Interviewer: The target is bleomycin resistance protein: MSAEEVIPILRVGDAAEAVGWYARLGFVQRWEHRFEPGLPVFTEVARGRVRLYLSEHEGDARPDTLVYLRVADIDAVAAEFGVRVEEAPWGRELELRDPDGNRIRAGEVRD

The starting nanobody, numbered sequentially rather than by an antibody scheme, is: QVQLQESGGGLVQAGGSLRLSCAASGNSFYYGAMGWYRQAPGKEREFVAAIDLNGKTDYADSVKGRFTISRDNAKNTVYLQMNSLKPEDTAVYYCASRGAIYWGQGTQVTVSS

Co-folded model of the target and the binder:
């Protein structure tokens, strides 16, 4: 049986710019689609088994979506983006904002 | 999973009209943008029209002003109203989802002189 999964769809204004931003977070673009040159892009970016869709289509997703991402090396993420890791009793976290205002809240992978 | 079925094709005289339908079934992700393509014998498949969930439309130059794409989200159906048909509109017409994950089987449109 195939494993079920959840793939968030994020609204972006410019998929190429967004792909570049998510690459700093370790995501690699896997494919993209548009019905015709000049029309909106729909694309997948992935980091290991974590997949996101980025959509320029109106109506696919609202802007300002929050996604929680568990990462193995939160300090590497913090260094790349120049942000502080917040230390709380429940774990270490940080929050990033992509060029379109989507929020990626990252927390350490727990054992 | 999404399954696409086109209907409404047929034989029509030049200047006539046809309305194509594309019924989508399955779960909620089929509510994304949808499009129509066509392929005439011996030619590459070409884009005709697209519509997003909010109703924003885009058209190939060759059909602007003659074709209208629309959708009824309650029925999971997308339509292509084709007016002022010309012999060069003769083709198999296909609908497809965004991401080109699903394609229909196609419906033949034949426009006679």
């Amino acid at each position: 049986m195939s494993a079920e999964e959840v793939i968030p769809i994020l609204r972006v204004g410019d998929a190429a710019e967004a792909v570049g931003w998510y690459a700093r977070l370790g995501f690699v673009q896997r494919w993209e689609h548009r019905f015709e040159p000049g029309l909106p892009v729909f694309t997948e970016v992935a980091r290991g088994r974590v997949r996101l869709y980025l959509s320029e289509h109106e109506g696919d997703a609202r802007p300002d979506t929050l996604v929680y991402l568990r990462v193995a090396d939160i300090d590497a993420v913090a260094a790349e983006f120049g942000v502080r890791v917040e230390e709380a009793p429940w774990g270490r976290e940080l929050e990033l904002r992509d060029p379109d205002g989507n929020r990626i809240r990252a927390g350490e992978v727990r054992d | 999973q999404v399954q696409l079925q086109e209907s409404g094709g047929g034989l029509v005289q030049a200047g006539g009209s046809l309305r194509l339908s594309c019924a989508a079934s399955g779960n909620s992700f089929y509510y994304g943008a949808m499009g129509w393509y066509r392929q005439a014998p011996g030619k590459e498949r070409e884009f005709v029209a697209a519509i997003d969930l909010n109703g924003k439309t885009d058209y190939a130059d060759s059909v602007k002003g003659r074709f209208t794409i629309s959708r009824d989200n309650a029925k999971n159906t997308v339509y292509l109203q084709m007016n002022s048909l010309k012999p060069e509109d003769t083709a198999v017409y296909y609908c497809a989802s965004r991401g080109a994950i699903y394609w229909g089987q196609g419906t033949q449109v034949t426009v006679s002189s």

How does it sit?

Designer: Every structure here, and every verdict on binding, is computed rather than measured. The nanobody gathers A33, Y37, F47, A50 and R98 around the target's loop residue F35. In CDR3, R98 also forms a salt bridge with target D60, while G99 and A100 meet target H33. CDR2 lies along target L39, E58 and G59.

Interviewer: The first candidate is S28T/R98A/G99T/A100G, mostly in CDR3. What happens?

Designer: Predicted affinity is about level, so the parent stays. A98 gives up the salt bridge, while T99 gains packing against target W31 and F42. The loss and gain may offset each other.

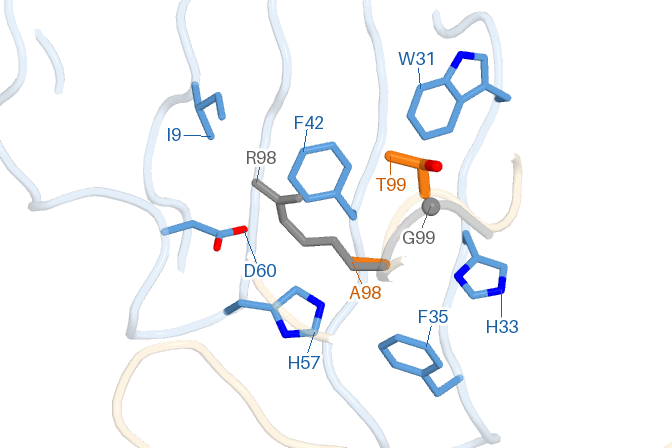
R98A/G99T near target W31, F42 and D60, with old side chains gray, new ones orange and target residues blue. Here and below, any dashes link polar atoms that lie close in one sampled model; the discussion ignores those that don't recur across predictions.

Interviewer: What about A33G/G35S in CDR1?

Designer: Computed binding goes down sharply, with no reliable pose. Glycine removes the methyl that meets target F35 and H57, and serine may crowd the F35 ring.

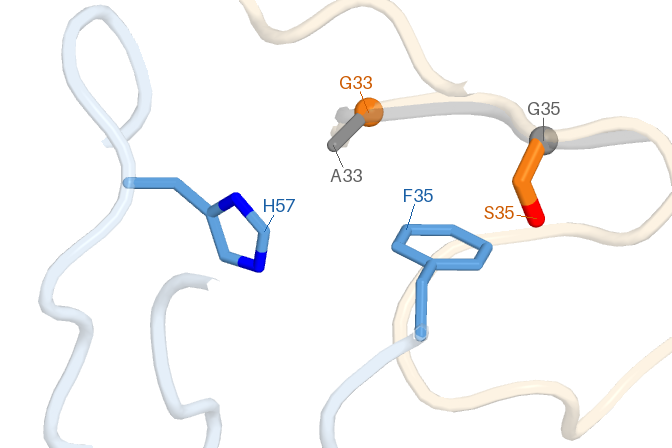
A33G/G35S laid onto the parent's pose, by target F35 and H57.

Interviewer: And D52S/R98Q/G99Y/A100P, across CDR2 and CDR3?

Designer: That is expected to reduce affinity. Q98 and Y99 hydrogen-bond to target H57 and W31 respectively, but position 98 loses target F35 and the salt bridge, which may matter more.

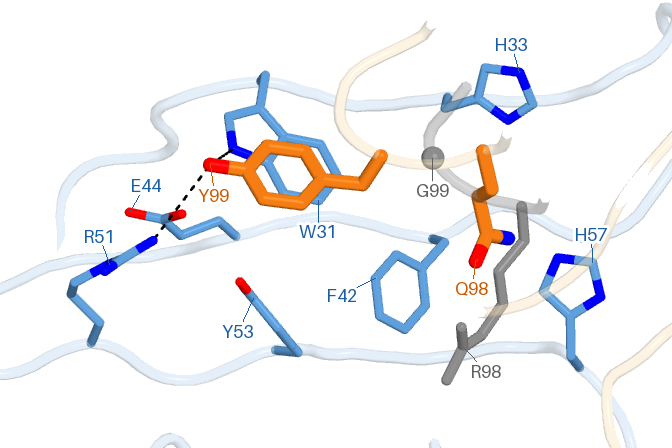
R98Q/G99Y near target W31, H33, F42 and H57.

Interviewer: How does D58Y/G99T fare?

Designer: It is predicted to improve binding, and becomes the parent. In CDR2, tyrosine extends the contact from target L39 to P40, a nonpolar patch that plausibly suits a ring better than a carboxylate. T99 trades glycine's backbone hydrogen bond to target H33 for packing on F42. The binder's D52 also gains hydrogen bonds to target H57 and the E58 backbone. Neither substitution can take sole credit.

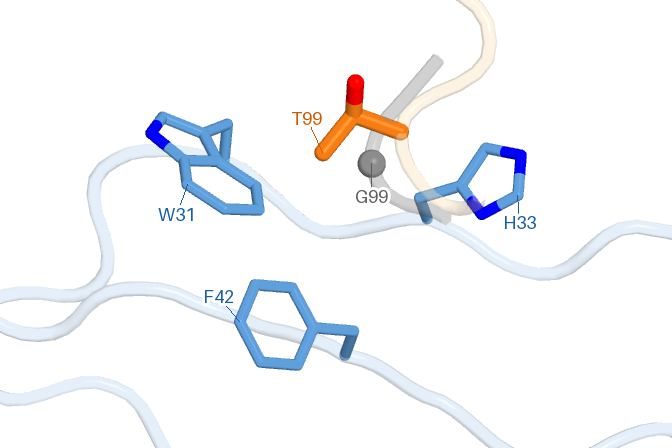
G99T beside target W31, H33 and F42.

Interviewer: From that parent, G32P/A33K/Y58G/R98H?

Designer: Predicted affinity falls steeply, and no convincing pose emerges. Lysine probably crowds target F35, while the tyrosine's packing and the arginine's salt bridge are removed together.

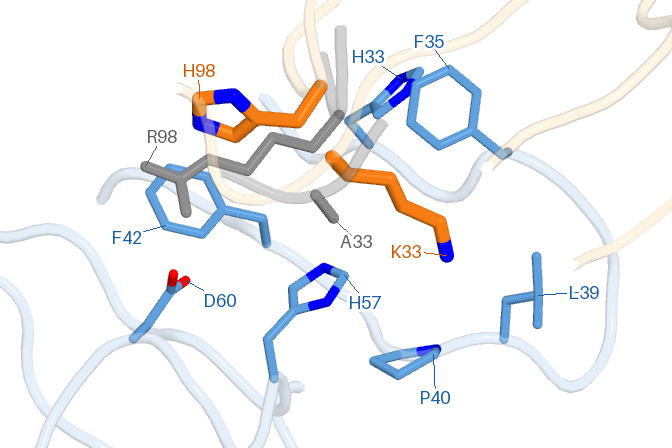
A33K/R98H near target F35, H57 and D60.

Interviewer: What does M34Y/D52Y do?

Designer: It is predicted to weaken binding. Y34, like the methionine, only grazes the target. Y52 reaches target F35 but gives up aspartate's hydrogen bonds, and the binder's N54 loses its bond to target E58. The ring seems to disturb a polar arrangement.

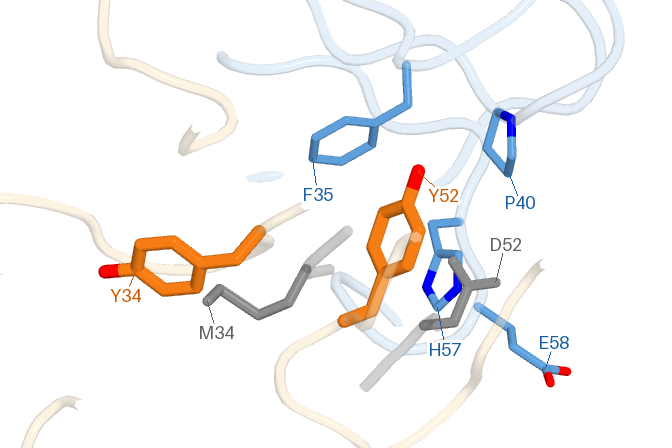
M34Y/D52Y near target F35, H57 and E58.

Interviewer: And D52H/L53Y, both in CDR2?

Designer: Computed binding drops a long way. H52 finds a hydrogen bond to target D60, but the aspartate's bonds go, Y53 loses leucine's contact with target G59, and N54 comes away from target E58.

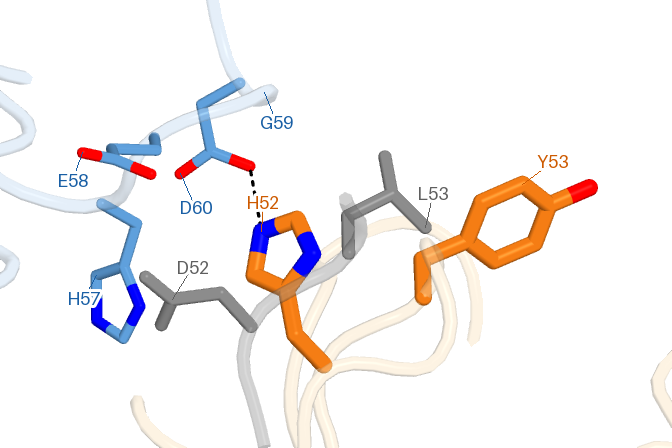
D52H/L53Y along target H57 to D60.

Interviewer: Next is G35L/K56F/Y58L/S97G, touching every CDR.

Designer: This is expected to reduce affinity greatly, and the pose is uncertain. Phenylalanine cannot keep K56's salt bridge with target E58, and leucine at 35 may intrude on target F35.

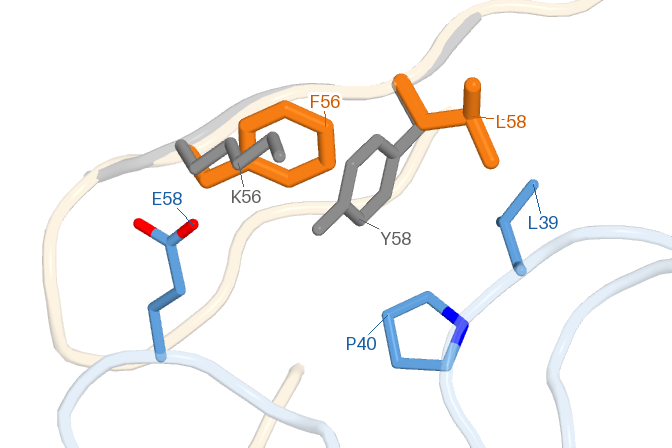
K56F/Y58L laid onto the parent's pose, by target L39, P40 and E58.

Interviewer: What of L53G/S97D/A100G/I101R?

Designer: Predicted affinity rises, and all four are carried forward. R101 in CDR3 lies against target W31, where isoleucine made no lasting contact; arginine's flat, charged end often favors aromatic rings. G53 gives up packing on target G59, and D97 and G100 only brush the target. R101 is a plausible contributor, but is not tested alone.

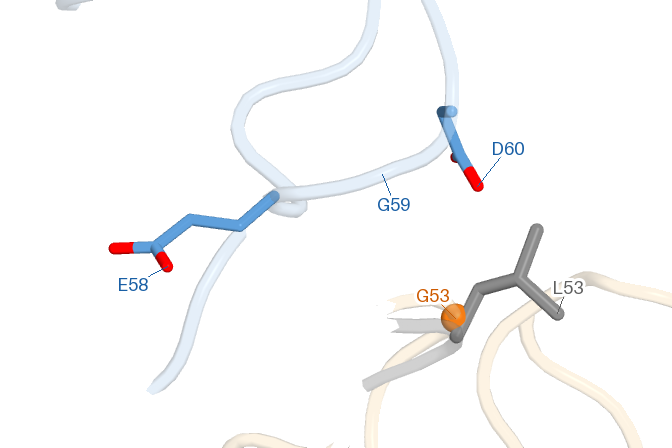
L53G beside target E58, G59 and D60.

Interviewer: On this parent, G35T/A50T/G53N/R98F?

Designer: It is predicted to impair binding severely, with no dependable pose. Two branched side chains replace small ones beside target F35, probably narrowing its space, and phenylalanine cannot form a salt bridge with target D60.

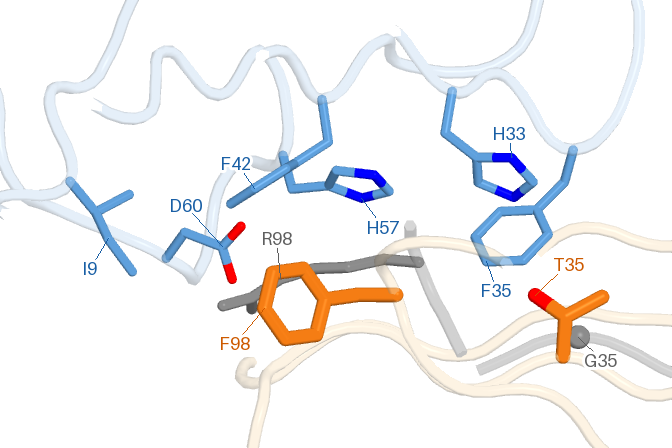
G35T/R98F near target F35, F42 and D60.

Interviewer: And A50I/G53D/Y58F/G100S?

Designer: Computed binding goes far down, again without a settled pose. Isoleucine may be too large against target F35, and D53 brings negative charge near target E58. Those explanations remain guesses.

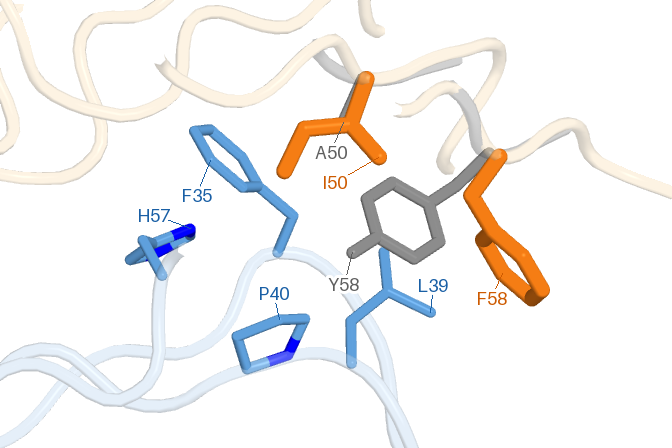
A50I/Y58F laid onto the parent's pose, by target F35, L39 and P40.

Interviewer: What about the pair G35N/D97G?

Designer: Predicted affinity falls markedly. N35 presses on target F35, which glycine only skimmed, while position 97 stays peripheral. Burying a polar amide against that ring may be costly, or G97 may loosen CDR3.

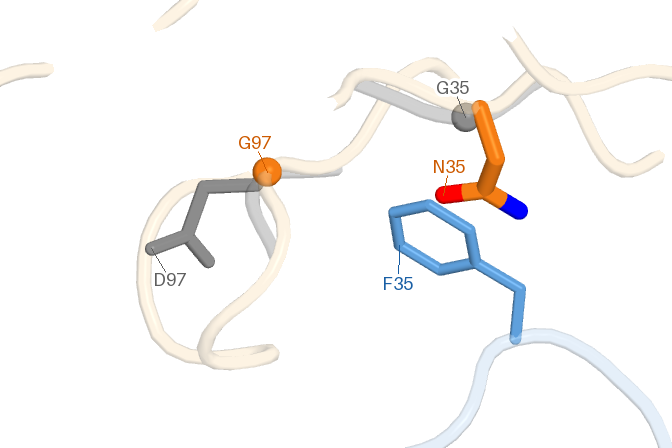
G35N/D97G beside target F35.

Interviewer: How about A33L/G53K/N54H/R98F?

Designer: It is predicted to weaken binding considerably. L33 reaches further, to target L39 and P40, but H54 leaves target E58, and the salt bridges from positions 56 and 98 disappear. Extra nonpolar contact apparently cannot make up for that.

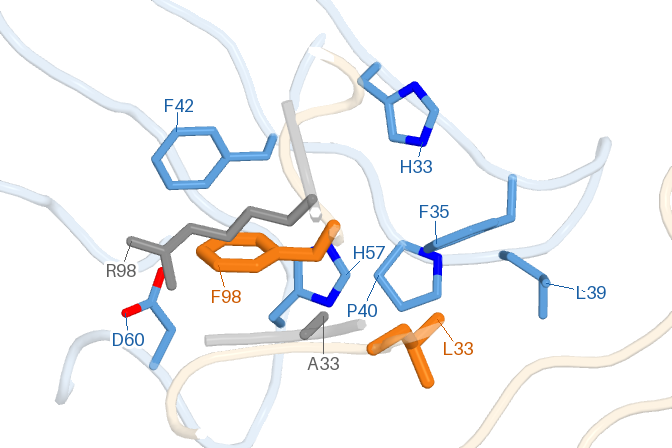
A33L/R98F near target F35, L39, P40 and D60.

Interviewer: And A33R/N54P/D97G/T99V?

Designer: A large drop in affinity is expected, and the pose shifts. R33 takes over target D60 from R98, and both Y37 and R98 lose their packing on target F35. Proline also cannot supply N54's hydrogen bond to target E58.

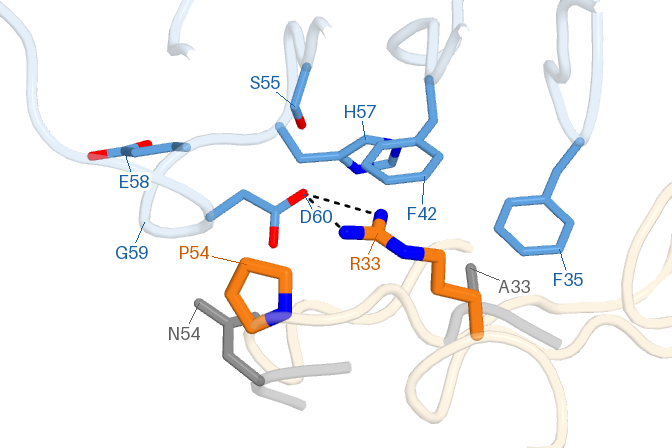
A33R/N54P near target F35, E58 and D60, with the parent laid onto the new pose.

Interviewer: What comes of Y31I/N54F/D97S/R98A?

Designer: Computed binding goes down substantially. F54 still touches target E58 and G59 but lacks the hydrogen bond, and A98 loses target F42 and D60. Since R98A was tolerated in the first candidate, its cost may depend on context, or the other substitutions may be responsible.

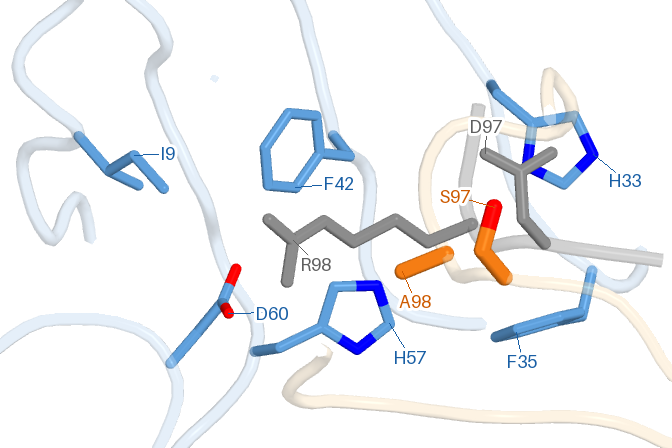
D97S/R98A near target H33, F35, F42 and D60.

Interviewer: Then G53R/D97T/R98Y/G100I?

Designer: That is predicted to impair binding. Y98 hydrogen-bonds to target D60 in place of the salt bridge, and leaves target F35. T99 loses target F42 and R101 loses target W31, suggesting the bulkier CDR3 sits less well.

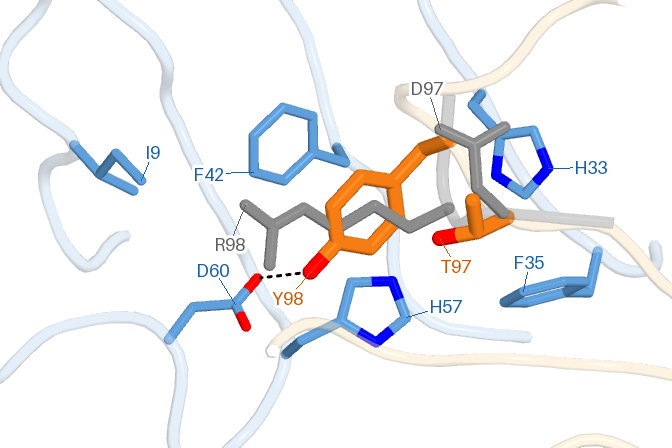
D97T/R98Y near target F35, F42 and D60.

Interviewer: What about D52Y/G100D?

Designer: Predicted affinity falls sharply. D100 gains a hydrogen bond to target H33, but as Y52 reaches target F35, A33 loses target H57 and N54 loses target E58.

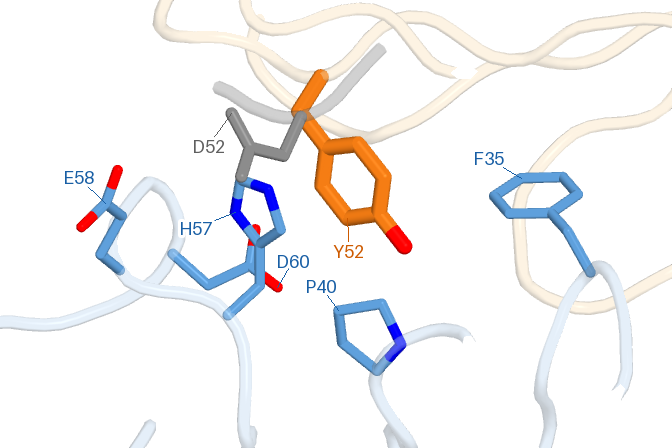
D52Y near target F35, H57 and E58.

Interviewer: And D52Y/T99A?

Designer: It is expected to reduce affinity heavily. A99 keeps target W31 but no longer reaches F42. A33 loses target H57, as it does whenever Y52 is present, so the ring probably displaces it.

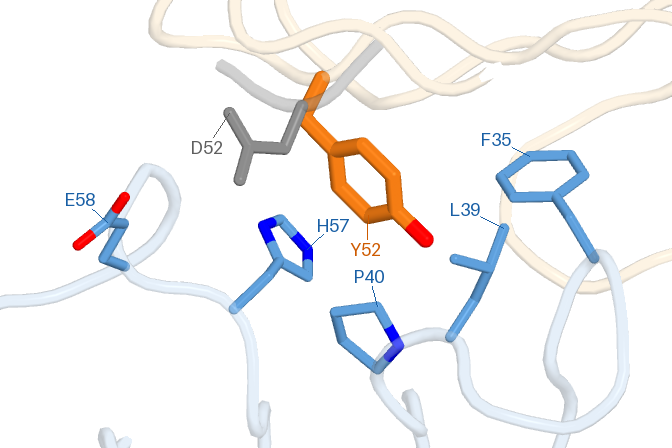
D52Y near target F35, P40 and H57.

Interviewer: How does R98K/T99R come out?

Designer: Computed binding goes down steeply. Yet K98 keeps the salt bridge to target D60, and R99 still meets target W31 and F42. The contacts do not explain this result.

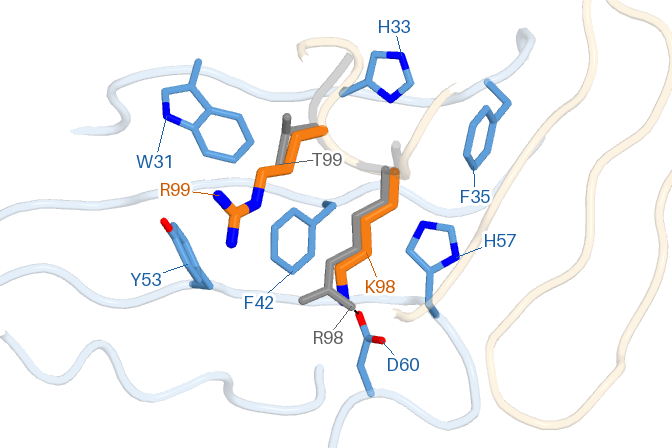
R98K/T99R near target W31, F42 and D60.

Interviewer: Which design is best overall?

Designer: The one carrying L53G/D58Y/S97D/G99T/A100G/I101R. Its predicted affinity is far above the start's, with moderate confidence in the modelled interface. Its sequence is: QVQLQESGGGLVQAGGSLRLSCAASGNSFYYGAMGWYRQAPGKEREFVAAIDGNGKTYYADSVKGRFTISRDNAKNTVYLQMNSLKPEDTAVYYCADRTGRYWGQGTQVTVSS

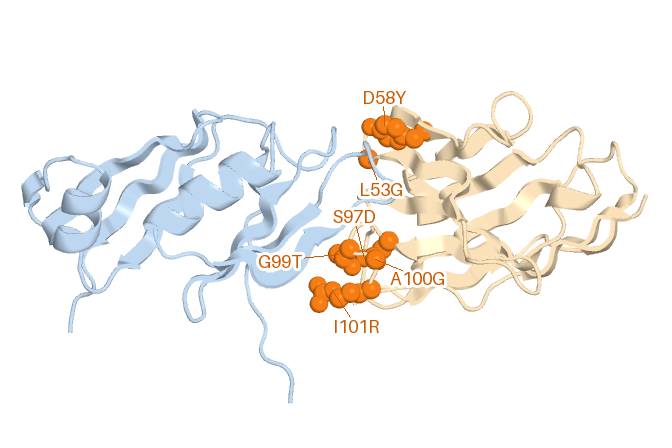
The final complex, target pale blue and binder pale orange, with side chains that differ from the start as orange spheres.

Interviewer: So what does this target want from a binder?

Designer: The predictions favor room for target F35, with small residues at the binder's A33, G35 and A50 and aromatic walls from Y37 and F47. They favor tyrosine at 58 over target L39 and P40. Along the target's H57 to D60 loop, they favor polar partners: compact D52, hydrogen-bonding N54, and positively charged K56 and R98. Target W31 and F42 appear to suit threonine at 99, with arginine at 101 against W31.

They disfavor bulk around target F35, rings at 52 and losing the polar contacts to target E58, even when new contacts appear in exchange. Because substitutions come in groups, these preferences are inferences about each position.